# Editing a minibinder against a pentapeptide repeat-containing protein

The target is a pentapeptide repeat-containing protein from Roseobacteraceae.

Target sequence: MSPLNLQSDCANCAGLCCMVFAFEKGPDFAIHKPAGQGCPHLDAGFGCKIYGRREEAGFAGCLRFDCLGAGQRVSQDYFANQDWRETPAIIPQMIELFRKLREVHRLYELLSLTQALPLPDDLLAERERLMLELHPTEPRSKEALLALDEVDLKTRVDRFLSSLRTVVHNVSSPNKP

Starting binder: MKKLSKKELFEKRLKENFDVEAHEDSIEAVIDDEEIEGYLSDDGMIVIVDENGSHRMSVEDAYDFLLKKVLRKAQRLAQ

Predicted complex (target, then binder):
Amino acid sequence: MSPLNLQSDCANCAGLCCMVFAFEKGPDFAIHKPAGQGCPHLDAGFGCKIYGRREEAGFAGCLRFDCLGAGQRVSQDYFANQDWRETPAIIPQMIELFRKLREVHRLYELLSLTQALPLPDDLLAERERLMLELHPTEPRSKEALLALDEVDLKTRVDRFLSSLRTVVHNVSSPNKP
Amino acid sequence: MKKLSKKELFEKRLKENFDVEAHEDSIEAVIDDEEIEGYLSDDGMIVIVDENGSHRMSVEDAYDFLLKKVLRKAQRLAQ
């Protein structure tokens, strides 16, 4: 089974990060913007008009966000490249799916970073089960993804990662034999 | 059970995953021989200071930032 693609592909995304998030005017964003409203710097092709100067324009918050490939998945796989500016009714579900899918991708990335660790068989099996829940062989339908309890998944992944503390310590010890 | 603030959750998660030196309004971690400091802002955001400067982020992003550094180090050393 192919690993989850965690690479952002903004050329195939309907600018979801520029629409989904609320902005609060301050150090990270130069404006207030409600969630679900497109950023004024978003152009007709879903590009950012200030991409190369976001920090000096007061949009430093945008430099720290990576959707981990959730944006193009929502746009292409769940909404067939529909333009939310022309069909605003899809915005609430786009926001919900983006939030859930970004969390799924984040948890998957964390588990992927444990793959070289020398784990006993029971922990190997637990990681494999969690990664399959995050990235099933049959992709979830829109309805199944909306119903996903991503908070429970996060809790179980956090618990698994905490259980690796001794292994991580032993591998990282200066006196490891 | 008592509900935890964002600051308390950040500190709990960090302490559960590796040793952290806690001070009044800051925490310290040493990861891959790099000293990293975390400062809790009044608005609930975390300022991480490392060799590359200051990085303002949410509690969840700060946890992810530090956890990824820990896991990348361990994965590299395990190979």

All structures and binding effects here are computational predictions, not experimental measurements.

## Design 1

The edit is aspartate 64 to alanine, in the binder's second helix, where Asp64 forms a salt bridge with target Arg106. Predicted binding is far weaker than that of the starting binder, which remains the reference. Ala64 only grazes target Arg106 and Leu110, and the binder shifts. Arg106 probably needs a polar partner here.

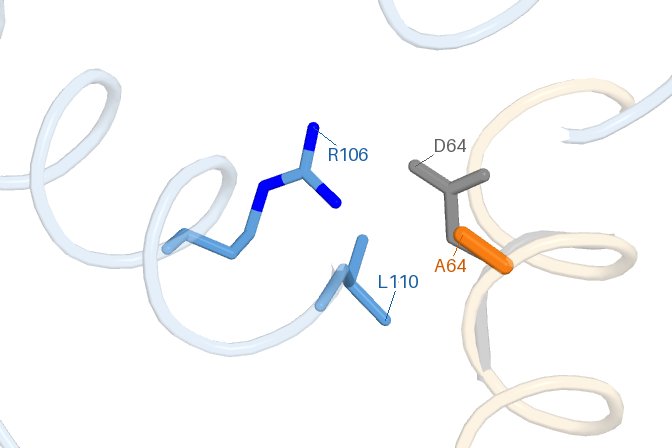
Aspartate 64 to alanine near target Arg106 and Leu110, with the old side chain gray, the new one orange and target residues blue. These views use one predicted model apiece and draw its polar contacts as dashes; the text counts only contacts that most of the models share.

## Design 2

Leucine 77 to proline alters a residue late in the second helix that rests against target Ser172. The edit appears to hurt predicted binding severely. No reliable pose emerges, perhaps because proline, lacking a backbone NH, disrupts the helix.

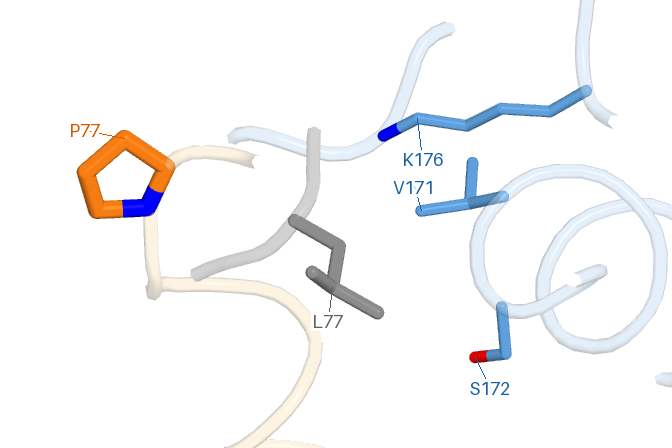
Leucine 77 to proline, laid onto the reference pose near target Val171, Ser172 and Lys176.

## Design 3

The edits are glutamate 16 to tyrosine, arginine 56 to glutamine, lysine 68 to tryptophan and leucine 77 to isoleucine. The old residues contact target Arg165, Asp28 and Arg64, Glu109 and nearby leucines, and Ser172, respectively. Calculations indicate that the set strongly disfavors complex formation. The binder has no dependable placement. Losing the salt bridges from Arg56 and Lys68 may contribute, but no single edit can be blamed.

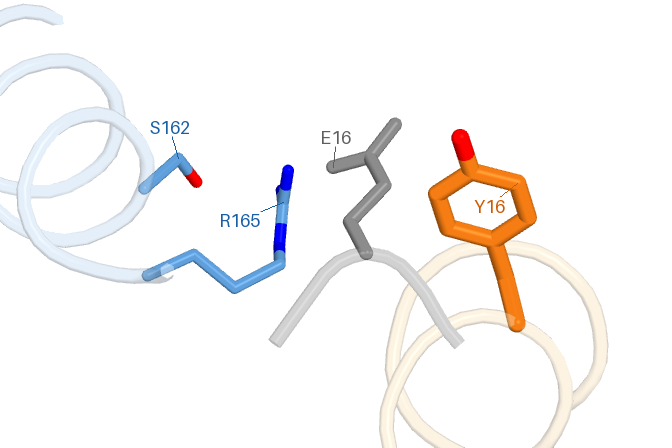
Glutamate 16 to tyrosine, laid onto the reference pose near target Ser162 and Arg165.

## Design 4

This design combines glutamate 16 to lysine, phenylalanine 18 to methionine, glutamate 60 to aspartate and aspartate 64 to serine. Glu16's backbone bonds to target Arg165 and Asp64 pairs with target Arg106; the others lack steady contacts. The set is predicted to enhance affinity and becomes the reference.

Ser64 hydrogen-bonds to target Arg106 and packs against target Leu110, while binder Asp60 and Asp61 form salt bridges with target Lys154 and Arg102. Lys16 only brushes the target, and Met18 has no steady contact. The acids plausibly suit this basic patch, though the edits share the credit.

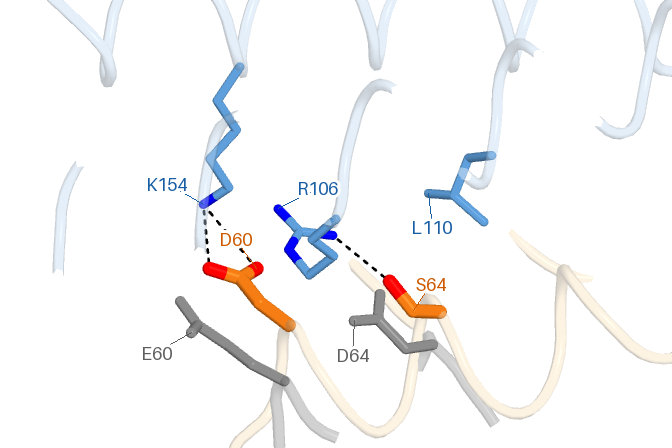
Aspartate 64 to serine and glutamate 60 to aspartate, with target Arg106, Leu110 and Lys154.

## Design 5

The edits are serine 54 to glutamate, arginine 56 to asparagine, glutamine 75 to valine and leucine 77 to glutamine. The old residues meet target Arg64, Asp28 (faintly), Leu113 and Ala116, and Ser172 and Lys176, respectively. With these edits, the target is expected to find the binder an essentially unchanged partner, so the reference stays. Glu54 keeps the backbone bond to target Arg64, Val75 packs on target Ala116 and Leu117, and Gln77 still meets target Ser172. These positions seem tolerant.

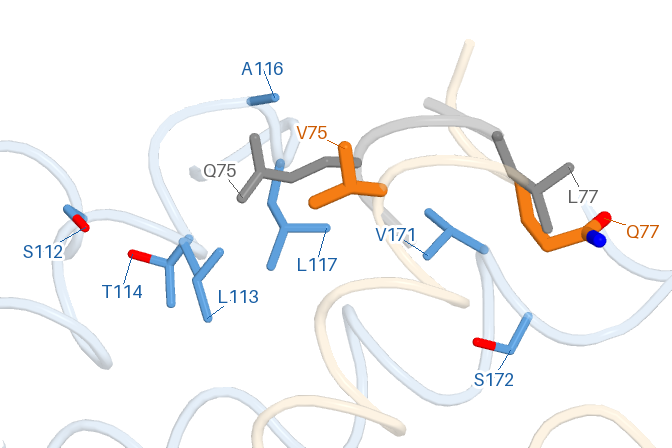
Glutamine 75 to valine and leucine 77 to glutamine, with target residues including Ala116, Leu117 and Ser172.

## Design 6

Here the edits are lysine 16 to glutamate, aspartate 61 to serine, leucine 67 to methionine and alanine 78 to glycine. Lys16 grazes target Arg165, Asp61 pairs with target Arg102, Leu67 packs on target Leu110 and Leu161, and Ala78 on target Val171. The modelled complex is far looser than the reference. Glu16 gains a hydrogen bond to target Ser162, but the Arg102 bridge and Leu161 packing vanish, and Gly78 scarcely reaches Val171. Together these losses probably outweigh the gain.

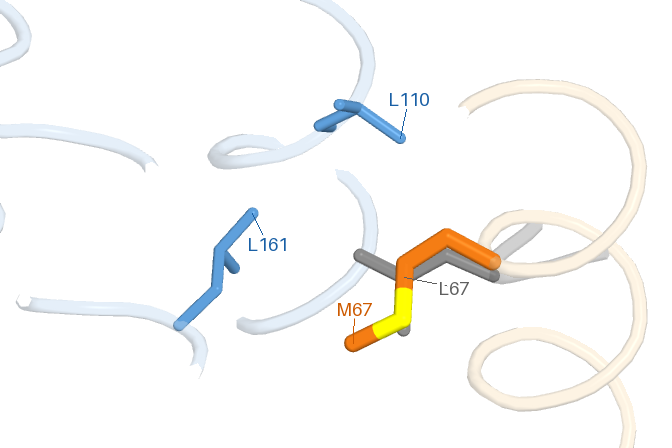
Leucine 67 to methionine, with target Leu110 and Leu161.

## Design 7

Lysine 15 to arginine changes a first-helix residue with no steady target contact. Predicted binding is stronger, and this design becomes the reference. Arg15 bonds through its backbone to target Arg165, and binder Arg56 regains a salt bridge with target Asp28. Since the new bond uses the backbone, the side chain may help indirectly, by positioning the helix.

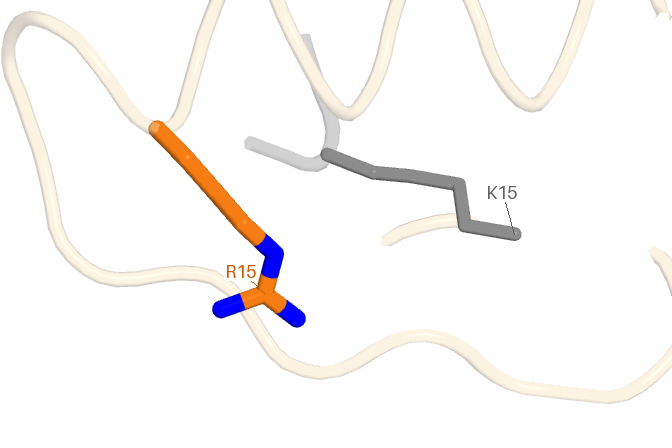
Lysine 15 to arginine, with no target residue close enough to draw.

## Design 8

The edits are methionine 18 to leucine, histidine 55 to asparagine, leucine 67 to glycine and lysine 73 to isoleucine. His55 packs on target Arg64 and Leu67 on target Leu110 and Leu161; Met18 and Lys73 skim target Arg165 and Ser172. The combination appears to damage predicted binding badly. No trustworthy pose results. Gly67 is a plausible but unproven cause, since glycine removes hydrophobic packing and destabilizes helices.

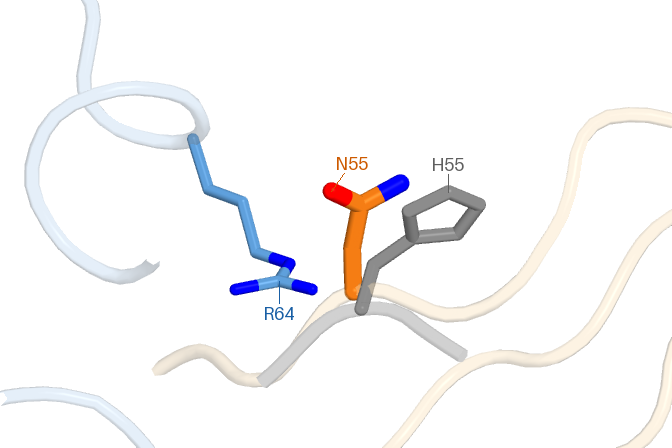
Histidine 55 to asparagine, laid onto the reference pose near target Arg64.

## Design 9

Tyrosine 63 to phenylalanine accompanies lysine 73 to leucine, both in the second helix. Tyr63 lightly touches target Arg106 and Asp158, and Lys73 target Ser172. Calculations strongly disfavor this complex relative to the reference. Phe63 packs on target Leu161 and Arg165, Leu73 has no steady contact, and the binder shifts, breaking its Arg13 bridge to target Asp158. The new packing may come at the cost of a better orientation.

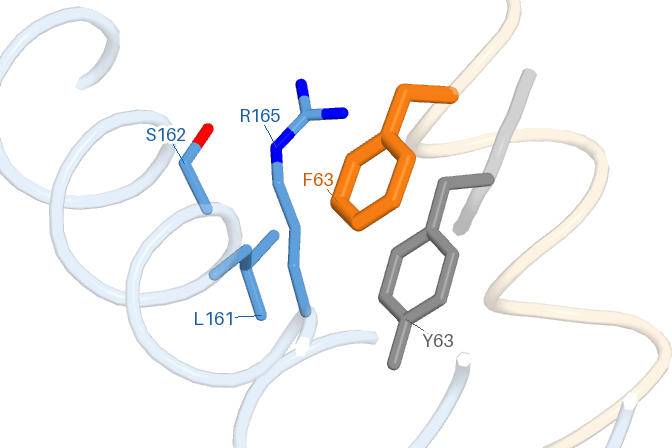
Tyrosine 63 to phenylalanine, with target Leu161, Ser162 and Arg165.

## Design 10

Leucine 9 to lysine and tyrosine 39 to phenylalanine alter first-helix and second-strand residues without steady target contacts. The pair is predicted to be affinity-neutral and is not kept. Neither replacement engages the target, which likely explains the indifference.

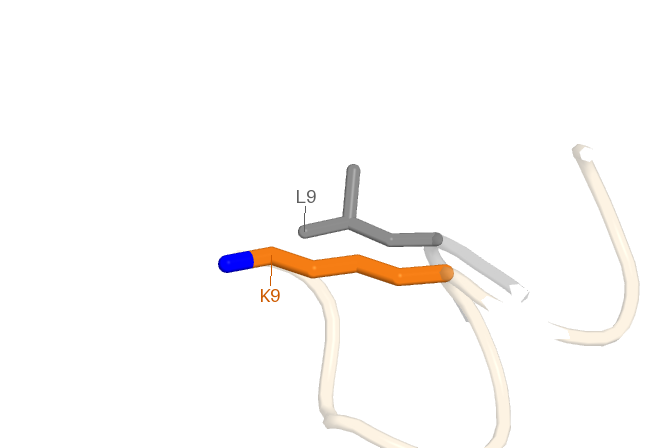
Leucine 9 to lysine, with no target residue close enough to draw.

## Design 11

The edits are glycine 38 to alanine and glutamine 75 to alanine. Gly38, in the second strand, has no steady contact; Gln75 packs against target Leu113 and Ala116 and hydrogen-bonds to their backbone. The target is expected to find this binder a tighter partner, and it becomes the reference. Ala38 stays off the interface, and Ala75 only skims target Leu113, Ala116 and Leu117. The contacts do not explain the gain; either alanine might stabilize the fold.

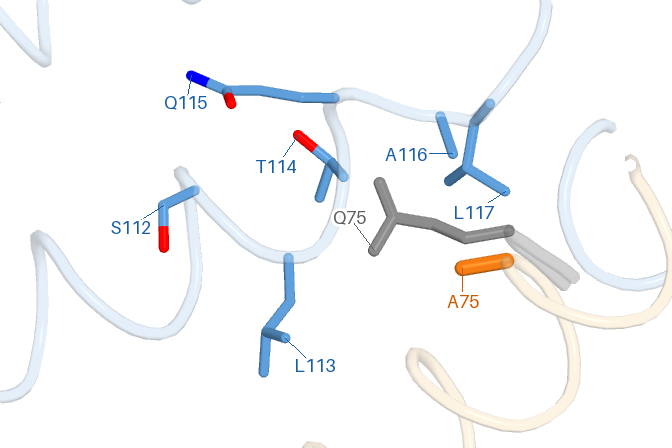
Glutamine 75 to alanine, beside target residues Ser112 through Leu117.

## Design 12

Asparagine 17 to proline joins serine 64 to glutamate. Asn17 hydrogen-bonds to the backbone of target Ser162, and Ser64 to target Arg106. The computed complex is much looser than the reference. Glu64 pairs with Arg106 but sits near the like-charged target Glu109. Pro17 loses contact, and binder Arg15 loses its bond to target Arg165. Charge repulsion or a distorted first helix could be responsible.

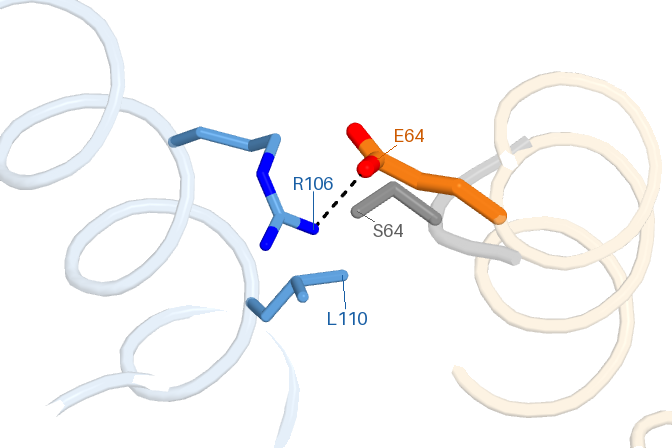
Serine 64 to glutamate, with target Arg106 and Leu110.

## Design 13

Alanine 74 to histidine alters a second-helix residue lightly touching target Leu117, Val168, Val171 and Ser172. Predicted binding is weaker than that of the reference. His74 packs on target Val168, but binder Ala78 loses target Val171 and binder Met18 its bond to target Arg165. The ring is probably too bulky here.

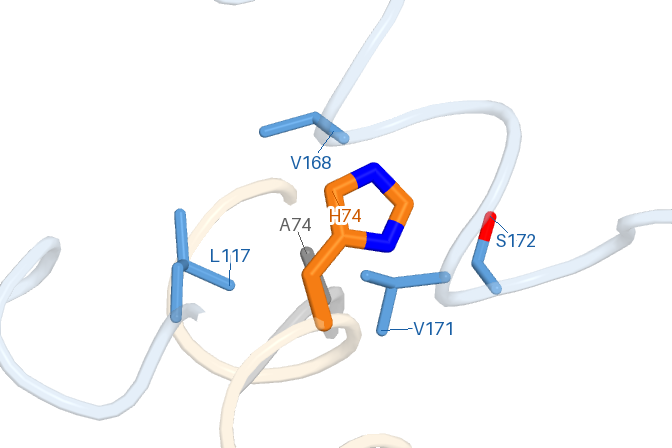
Alanine 74 to histidine, with target Leu117, Val168, Val171 and Ser172.

## Design 14

Arginine 56 to tyrosine replaces a fourth-strand residue that forms a salt bridge with target Asp28. The edit appears neutral for predicted binding and is not kept. Tyr56 lies against target Asp28, Phe29 and Gly61, so packing may compensate for the lost charge pair.

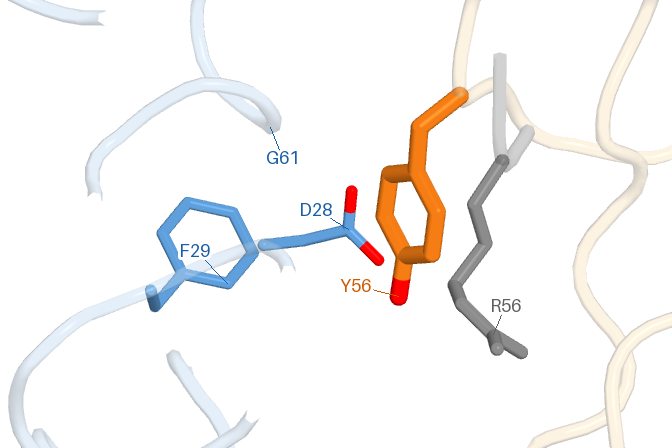
Arginine 56 to tyrosine, with target Asp28, Phe29 and Gly61.

## Design 15

Arginine 15 to valine alters the residue whose backbone bonds to target Arg165. Calculations indicate that the edit strongly disfavors complex formation. Val15 makes no steady contact. Branched valine suits helices poorly and may displace the backbone, although lysine also lacked this bond, so its loss may not be the whole explanation.

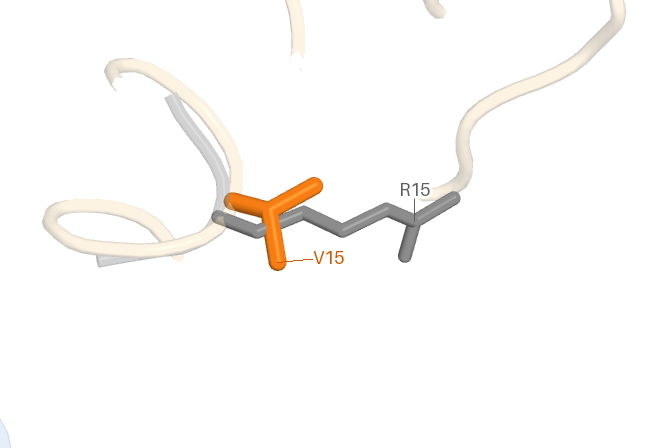
Arginine 15 to valine, with no target residue close enough to draw.

## Design 16

The edits are lysine 16 to glutamate, methionine 18 to aspartate, serine 64 to aspartate and alanine 75 to glutamine. Lys16 brushes target Ser162 and Arg165, Met18's backbone bonds to Arg165, Ser64 bonds to target Arg106, and Ala75 skims the target near Ala116. The set is predicted to reduce affinity sharply.

Glu16 and Asp64 form salt bridges with target Arg165 and Arg106, Asp18 bonds to target His169, and Gln75 to the target's Gln115 backbone. However, binder Arg15 and Asp19 lose their links to Arg165. The new contacts may displace a better network.

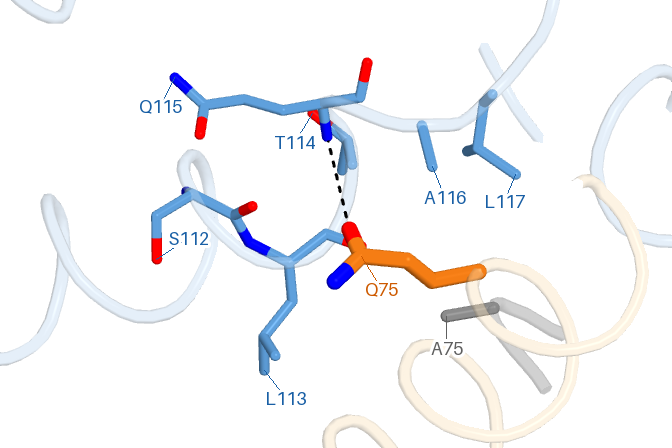
Alanine 75 to glutamine, beside target residues Ser112 through Leu117.

## The final binder

Design 11 is the best overall, with predicted binding far stronger than the start. It carries the edits of designs 4, 7 and 11.

Final sequence: MKKLSKKELFEKRLRKNMDVEAHEDSIEAVIDDEEIEAYLSDDGMIVIVDENGSHRMSVDDAYSFLLKKVLRKAARLAQ

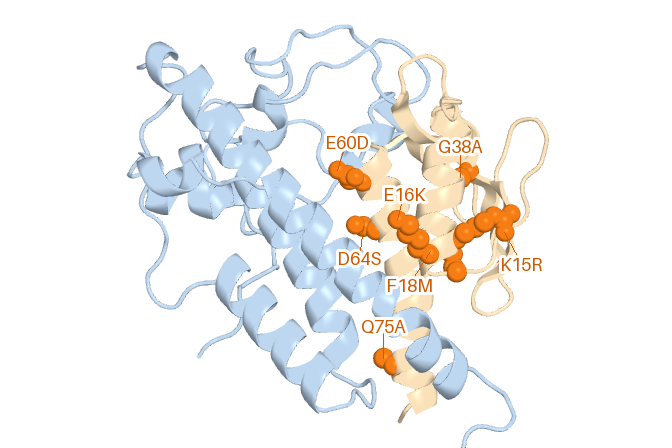
The final complex, with the target pale blue, the binder pale orange and side chains that differ from the start as orange spheres.

## What this target wants

The predictions favor a binder whose second helix lays hydrophobic Leu67 and Leu71 against target Leu110, Leu113 and Leu161. Around them, binder Asp60 and Asp61 meet target Lys154 and Arg102, and binder Lys68 and Arg72 meet target Glu109. Small, polar Ser64 fits beside target Arg106, and small side chains suit binder positions 74 and 78 near target Val171. Several of these preferences rest on contacts or combined edits rather than isolated tests.

On the binder's first helix and following loop, the predictions favor arginine at 15, whose backbone joins Met18 and Asp19 in holding target Arg165. Binder position 56 accepts arginine or tyrosine against target Asp28. They disfavor proline or glycine in the contacting helices, valine at 15, alanine at 64, bulk at 74, and new salt bridges that cost existing ones.